Editing an antibody Fv against a VapC family toxin

The target was a type II toxin-antitoxin system VapC family toxin from Pseudomonadota: MRLLLDTHVAIWALVAPERIPGRVRELMKQEVNSTWVSAISIWEISVKHKLGRVSSPPFSGREAIGFFENAGFGLLPVTVEHAAMVDNLPRLHADPFDRLLIAQALSEPMRLVSHDRQVAAYSDTVISL

The starting Fv, numbered sequentially along each chain: VH: QVQLQESGPGLVKPSETLSLTCTVSGFGNRISLYHWVRQAPGKGLEWLGVIYTTGRTLYNTPFTSRLTISVDTSKNQFSLKLSSVTAADTAVYYCARNNYENTLHWGQGTLVTVSS VL: EIVLTQSPDFQSVTPKEKVTITCRASQSIGSNLHWYQQKPDQSPKLLIKHASTLVSGIPSRFSGSGSGTDFTLTINSLEAEDAATYYCQQVDLWPLTFGQGTKLEIK

Here is the predicted structure of the unmutated complex.
């Protein structure tokens, strides 16, 4: 199956893998599975990295591309179909990065791996931490 | 769990470069942050800068012209160089690892005295 | 940069008394504040993380409170071993900064 990481989980895979539960790390290691990071997450990393907070992502979006590739992750571009899929989402919360990630996961399809309970409410296909 | 140990000369002459190494028990296969903090005798704590295991650095503003922090992940080490030192740079120097909660895990510290 | 101002700078205290140390940030830092204890010739030791979370292994007489700009470290029923210098640290914005320290001595 194709696993799509939300931005937080993608960053944790690079900086704090112990925060990802063992059951999810095992899914990511299985040869039949592939792990993906969206261009949306690269954009979110770029925006938040420039804020200069201690909790901001510790790398730029450009750097993140290289780190995710070196980790063996696929990089998922955003298509017009992904963007249009947002029309089908219920109005459960406001985070535009999360909403577009959910739309991508539903459109491909992929299973979205998320730390956020509000994201899990969108689909039974979401893998919650 | 992670152990850090500072090493280097305890005495440095004025105008020379202060050079310290922090040996870490292991960086792991992750991007981690490592700090240098100092404390002049009888004074408070002063953050000098941070390095990522990727080589990216951030320095406290007063030190940007004199401070270099570097990392060698193959040796499990990161280092500090502070150029053009004066007596004001006499301090205990600590290395520290940044945990994911942004708390610091500190080394033992090493005193560096700047004196002719 | 975020300036942290501790109060008091120094306090001489009787054992078993309640001690309160304050830390004020020059701008809101949410709960991104830690408290450290430092004894002579030792590295700082983490007591409280994220303003109010007691670190495992730290005695329960220590507690932290506050958010935004005003933070408090409390020691209920001071013990002789608590004589030390206490620092707050903000972890909201680079550069990392520390309060100037509060030295506690036993009468």
């Amino acid at each position: 199956m194709r696993l799509l990481l939300d931005t937080h989980v993608a960053i944790w895979a690079l900086v704090a893998p112990e925060r990802i539960p063992g059951r999810v790390r095992e899914l990511m290691k299985q040869e039949v599975n592939s792990t993906w990071v969206s261009a949306i997450s690269i954009w979110e990393i770029s925006v938040k990295h420039k804020l200069g907070r201690v909790s901001s992502p510790p790398f730029s979006g450009r750097e993140a591309i290289g780190f995710f590739e070196n980790a063996g992750f696929g990089l998922l571009p955003v298509t017009v179909e992904h963007a249009a899929m947002v029309d089908n989402l219920p109005r459960l919360h406001a985070d535009p990065f999360d909403r577009l990630l959910i739309a991508q996961a539903l459109s491909e399809p992929m299973r979205l791996v998320s730390h956020d309970r509000q994201v899990a409410a969108y689909s039974d296909t979401v893998i919650s931490l | 769990q992670v152990q850090l140990q500072e090493s280097g000369p305890g005495l440095v002459k004025p105008s020379e470069t202060l050079s310290l190494t922090c040996t870490v028990s292991g960086f792991g296969n992750r991007i981690s942050l490592y700090h240098w903090v100092r404390q002049a005798p009888g004074k408070g704590l002063e953050w000098l800068g941070v390095i990522y295991t990727t080589g990216r650095t951030l320095y406290n503003t007063p030190f940007t012209s004199r401070l270099t922090i570097s990392v060698d992940t193959s040796k499990n080490q990161f280092s500090l160089k502070l150029s053009s030192v004066t007596a004001a740079d006499t301090a205990v120097y600590y290395c520290a690892r940044n945990n994911y909660e942004n708390t610091l895990h500190w080394g033992q510290g090493t005193l560096v005295t700047v004196s002719s | 940069e975020i300036v942290l101002t501790q109060s008091p700078d120094f306090q001489s205290v009787t054992p078993k008394e309640k001690v309160t140390i304050t830390c004020r940030a020059s701008q809101s830092i949410g709960s991104n504040l830690h408290w450290y204890q430092q004894k002579p010739d030792q590295s700082p030791k983490l007591l409280i993380k994220h303003a109010s979370t007691l670190v495992s292994g730290i005695p329960s007489r220590f507690s932290g409170s506050g958010s935004g700009t005003d933070f408090t470290l409390t020691i209920n029923s001071l013990e002789a071993e608590d004589a030390a210098t206490y620092y707050c640290q903000q972890v909201d914005l680079w550069p990392l900064t520390f309060g100037q320290g509060t030295k506690l001595e036993i009468k």

All structures and binding changes here were predicted by a model, not measured.

The first candidate combined Y to W at VH position 52 with N to M at VH position 102, and predicted binding fell sharply. VH Y52 had rested against target P58, and VH N102 against target V54. The model could not place the variant reliably, so neither edit could be singled out.

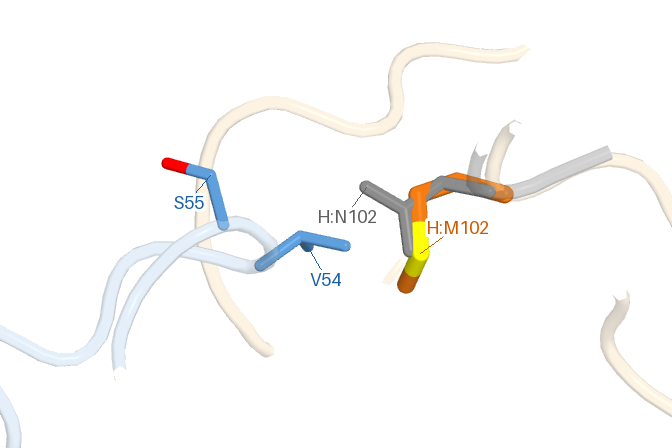
N to M at VH position 102 beside target V54 and S55, with the old side chain gray, the new one orange and target residues blue. Only one of the repeated predictions is pictured each time, with dashes for its possible hydrogen bonds; some don't hold up in repeat predictions, and the text doesn't count them.

The candidate with R to L at VH position 56 looked like a far worse binder in the prediction than the running best, still the starting design. The arginine had only grazed target H49, P58 and E63, and the variant had no dependable pose. Those faint contacts did not explain so large a drop, though positive charge near target E63 may have mattered.

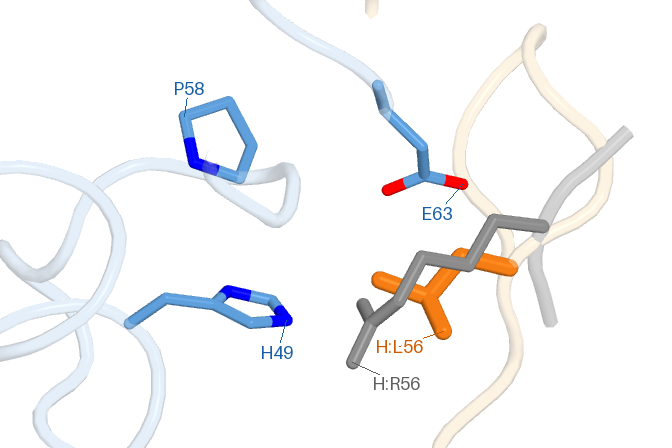
R to L at VH position 56, with target H49, P58 and E63.

With Y to D at VH position 100 and D to P at VL position 92, predicted association was strongly disfavored. VH Y100 had lain against target A16 and R19, while VL D92 had made a salt bridge to target R53 and a backbone hydrogen bond to target V54. Proline lacks the charge and restricts the backbone, which made it a plausible cause, but no reliable pose emerged to check this.

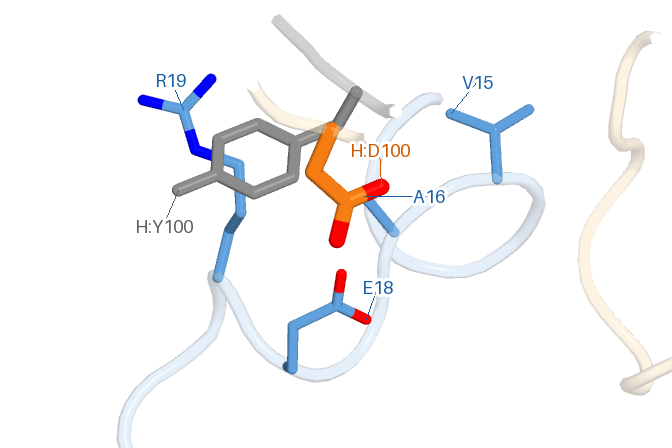
Y to D at VH position 100, overlaid on the earlier design's pose, with target V15, A16, E18 and R19.

By the model's reckoning, R to G at VH position 56 plus Y to T at VH position 100 gave a much weaker binder. Glycine made no lasting contact, and threonine merely brushed target V15, A16, E18 and R19. VL W94 gained packing and a backbone hydrogen bond with target G52, which apparently could not compensate.

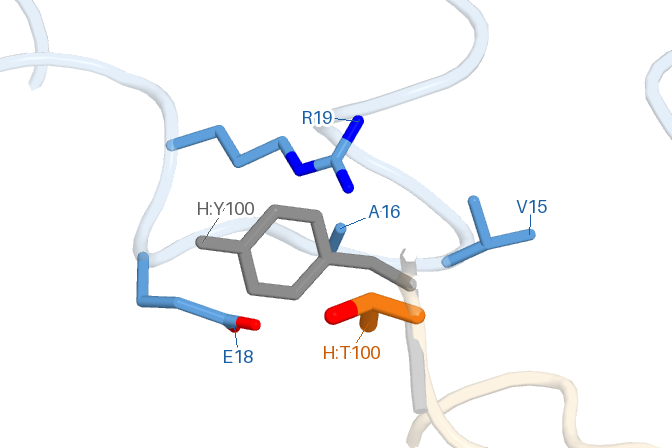
Y to T at VH position 100, with target V15, A16, E18 and R19.

For Y to F at VH position 52, predicted binding was about flat, so tyrosine stayed. Both rings packed against target P58, suggesting that the hydroxyl contributed little.

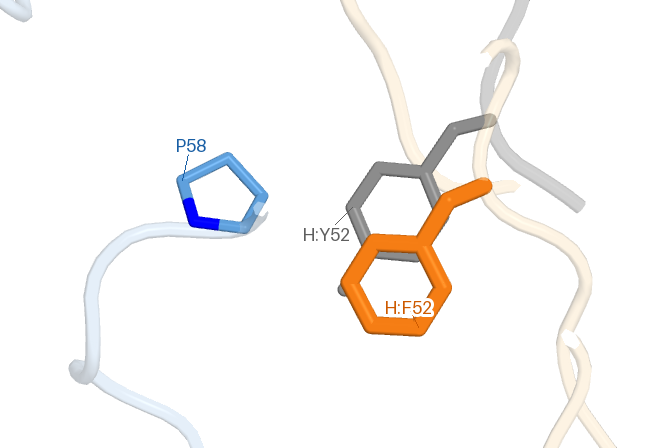
Y to F at VH position 52, with target P58.

The candidate with N to Q at VH position 102 looked neither better nor worse than the running best in the prediction, and was not kept. The longer amide sat against target V54 as asparagine had, with no evident use for its extra reach.

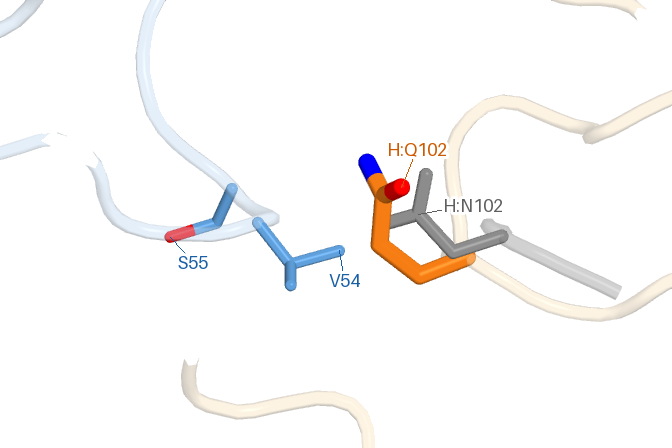
N to Q at VH position 102, with target V54 and S55.

For the binder carrying L to A at VH position 33 and E to L at VH position 101, modelled association was favored, and it became the running best. Alanine gave up a marginal contact with target P58. VH E101 had lacked a steady partner, whereas leucine packed against target R19, plausibly using the nonpolar stretch of that side chain. VH R56 also gained a hydrogen bond to the backbone of target P58. Neither edit was tried alone, so the credit belonged to the pair.

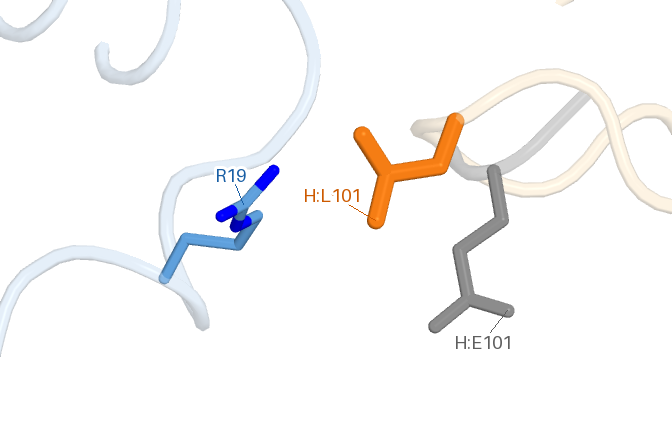
E to L at VH position 101, with target R19.

The model judged Y to W at VH position 52 to give a stronger binder, and the edit was carried forward. Tryptophan kept the contact with target P58, and its broader aromatic face probably covered the proline ring better. The first candidate's drop may therefore have come from VH M102, although VH positions 33 and 101 had also changed since then.

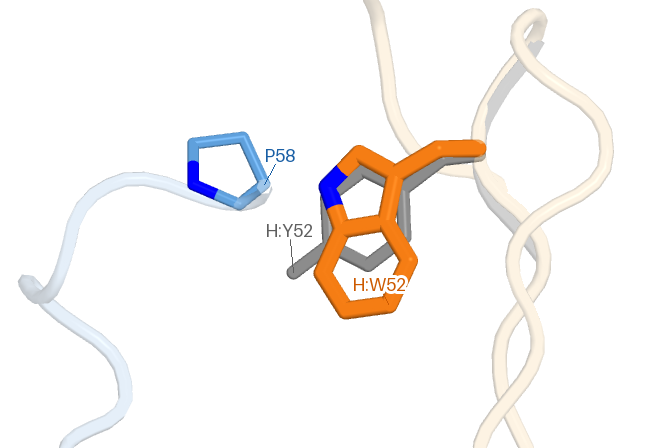
Y to W at VH position 52, with target P58.

The call for R to H at VH position 56 with D to I at VL position 92 was a steep fall in predicted binding. By now VH R56 had a salt bridge to target E63 as well as its hydrogen bond to target P58, while histidine only skimmed target H49 and P58. VL I92 kept the backbone bond to target V54 but lost the salt bridge to target R53. Either broken charge pair, or both, could have been responsible.

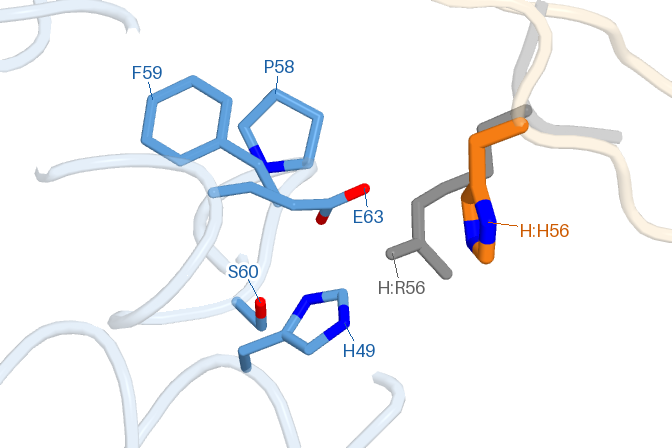
R to H at VH position 56, with target H49, P58, F59, S60 and E63.

The candidate with R to L at VH position 30 looked like a worse binder in the model. Leucine still leaned on target P17 but could not replace the salt bridge to target E18, and VH N102 lost its packing against target V54. Nonpolar contact alone seemed insufficient here.

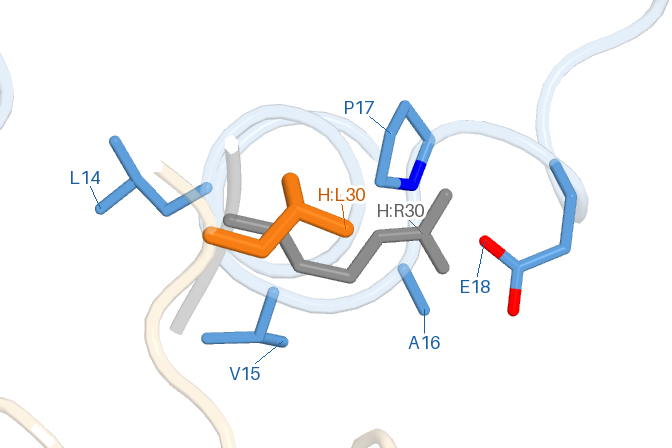
R to L at VH position 30, with target L14 through E18.

With I to W at VH position 31 and W to L at VH position 52, computed association was heavily disfavored. VH W31 still met target V15, F59 and F67 and also reached P58, but the backbone hydrogen bond to target L14 was gone, and VH L52 hardly reached target P58. The pose shifted, with VH R30 losing target P17 and E18 and VH T54 losing target F67. VH N29 gained a hydrogen bond to the backbone of target V15, and VH Y100 met target I11 and W12. Added bulk at one position or the missing ring at the other might have unseated the Fv.

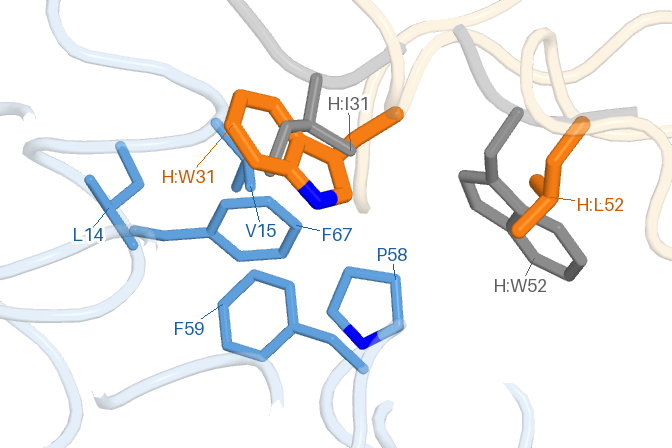
I to W at VH position 31 and W to L at VH position 52, with target L14, V15, P58, F59 and F67.

By the model's reckoning, T to V at VH position 54 made a weaker binder. These similarly shaped residues both packed against target F67, so the contacts did not explain the preference for threonine.

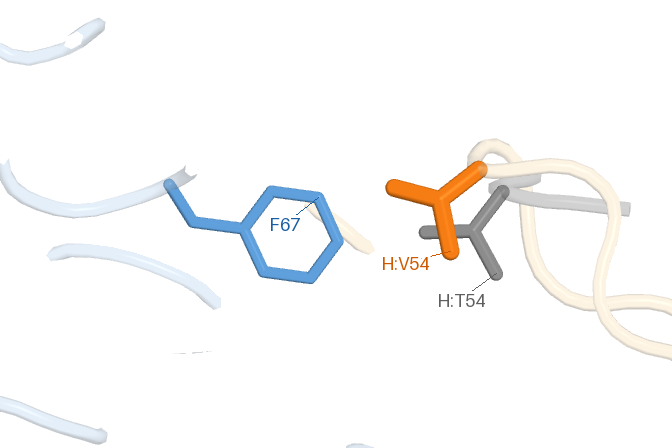
T to V at VH position 54, with target F67.

For I to L at VH position 31, predicted binding was far down. Leucine preserved the backbone bond to target L14 and the packing against target V15, F59 and F67, and even added packing against target L14. The contacts left the drop unexplained, though this hydrophobic patch may have suited isoleucine's particular branching.

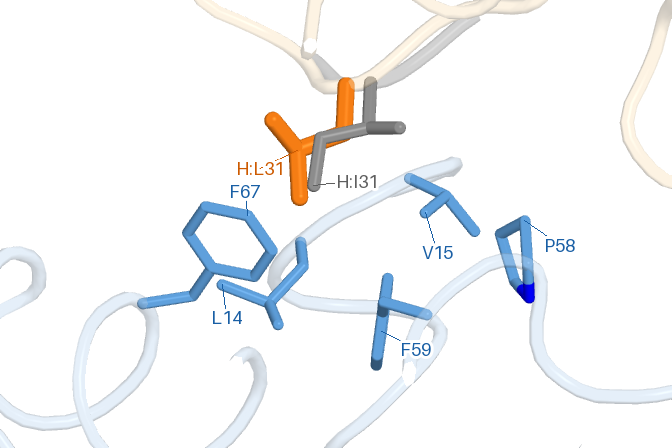
I to L at VH position 31, with target L14, V15, P58, F59 and F67.

The candidate with Y to D at VH position 100 looked like a better binder in the prediction and became the running best. Tyrosine had been packing against target R19, and aspartate formed a salt bridge with it, suggesting that a complementary charge was worth more than the ring. This cast suspicion on VL P92 in the third candidate, although the background there was different.

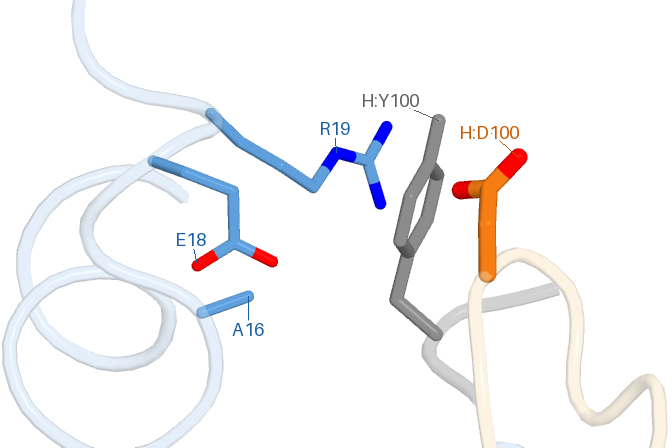
Y to D at VH position 100, with target A16, E18 and R19.

For the binder carrying V to L at VL position 91 and D to E at VL position 92, predicted association was disfavored. Leucine, like valine, only grazed target V54, and glutamate retained both the salt bridge to target R53 and the backbone bond to target V54. However, VL L96 no longer packed against target V54, so the longer side chains may have disturbed the loop's fit.

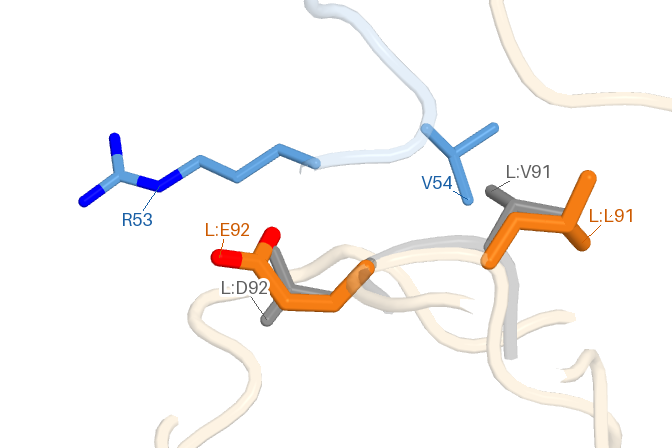
V to L at VL position 91 and D to E at VL position 92, with target R53 and V54.

The model rated the candidate with W to N at VL position 94 a much weaker binder. Tryptophan had lain against target V54, and the variant could not be placed with confidence. A small polar amide probably could not replace that broad nonpolar surface.

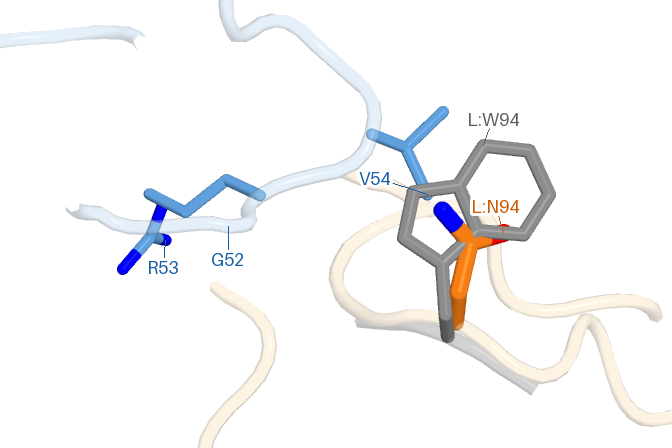
W to N at VL position 94, with target G52, R53 and V54.

With R to I at VH position 30 and V to L at VL position 91, predicted binding went down. Isoleucine kept the contact with target P17 but lost the salt bridge to target E18, while VL L91 now packed against target V54. The lost charge fitted the earlier result with VH L30, although the VL edit was never tested alone.

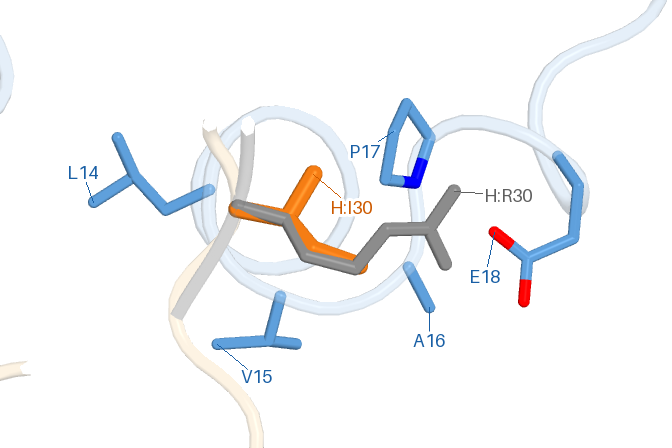
R to I at VH position 30, with target L14 through E18.

The best design overall carried four VH edits: L to A at position 33, Y to W at position 52, Y to D at position 100 and E to L at position 101. It had a confidently modelled interface and was predicted to bind far better than the start.

Its sequence: VH: QVQLQESGPGLVKPSETLSLTCTVSGFGNRISAYHWVRQAPGKGLEWLGVIWTTGRTLYNTPFTSRLTISVDTSKNQFSLKLSSVTAADTAVYYCARNNDLNTLHWGQGTLVTVSS VL: EIVLTQSPDFQSVTPKEKVTITCRASQSIGSNLHWYQQKPDQSPKLLIKHASTLVSGIPSRFSGSGSGTDFTLTINSLEAEDAATYYCQQVDLWPLTFGQGTKLEIK

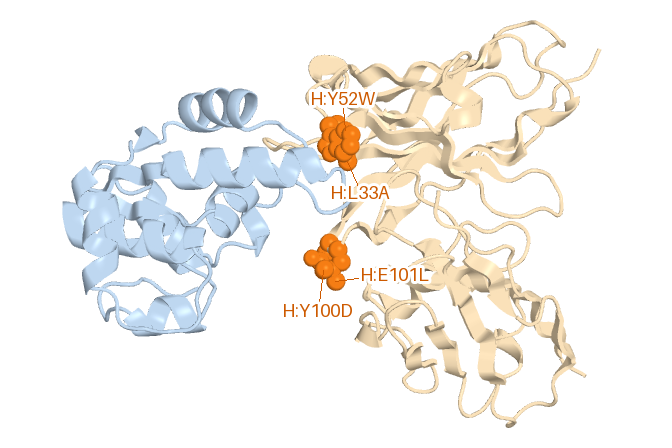
The final complex, with the target pale blue, the binder pale orange and side chains that differ from the start as orange spheres.

Taken together, the predictions favored complementary charges: VH R30 for target E18, VH D100 for target R19 and, on evidence from paired edits only, VL D92 for target R53. They also favored keeping VH R56, since every candidate that replaced it fared far worse, even though it was not among the final design's main contacts.

For packing, they favored VH I31 against target V15, F59 and F67, VH T54 against target F67, and an aromatic ring at VH position 52, preferably tryptophan, against target P58. Target V54 was held by VL W94, VL L96, the backbone of VL D92 and either amide side chain at VH position 102, while VH A33 and L101 helped as a pair. The edits to avoid were those that broke salt bridges or removed the ring at VL position 94, along with seemingly conservative swaps at VH positions 31 and 54.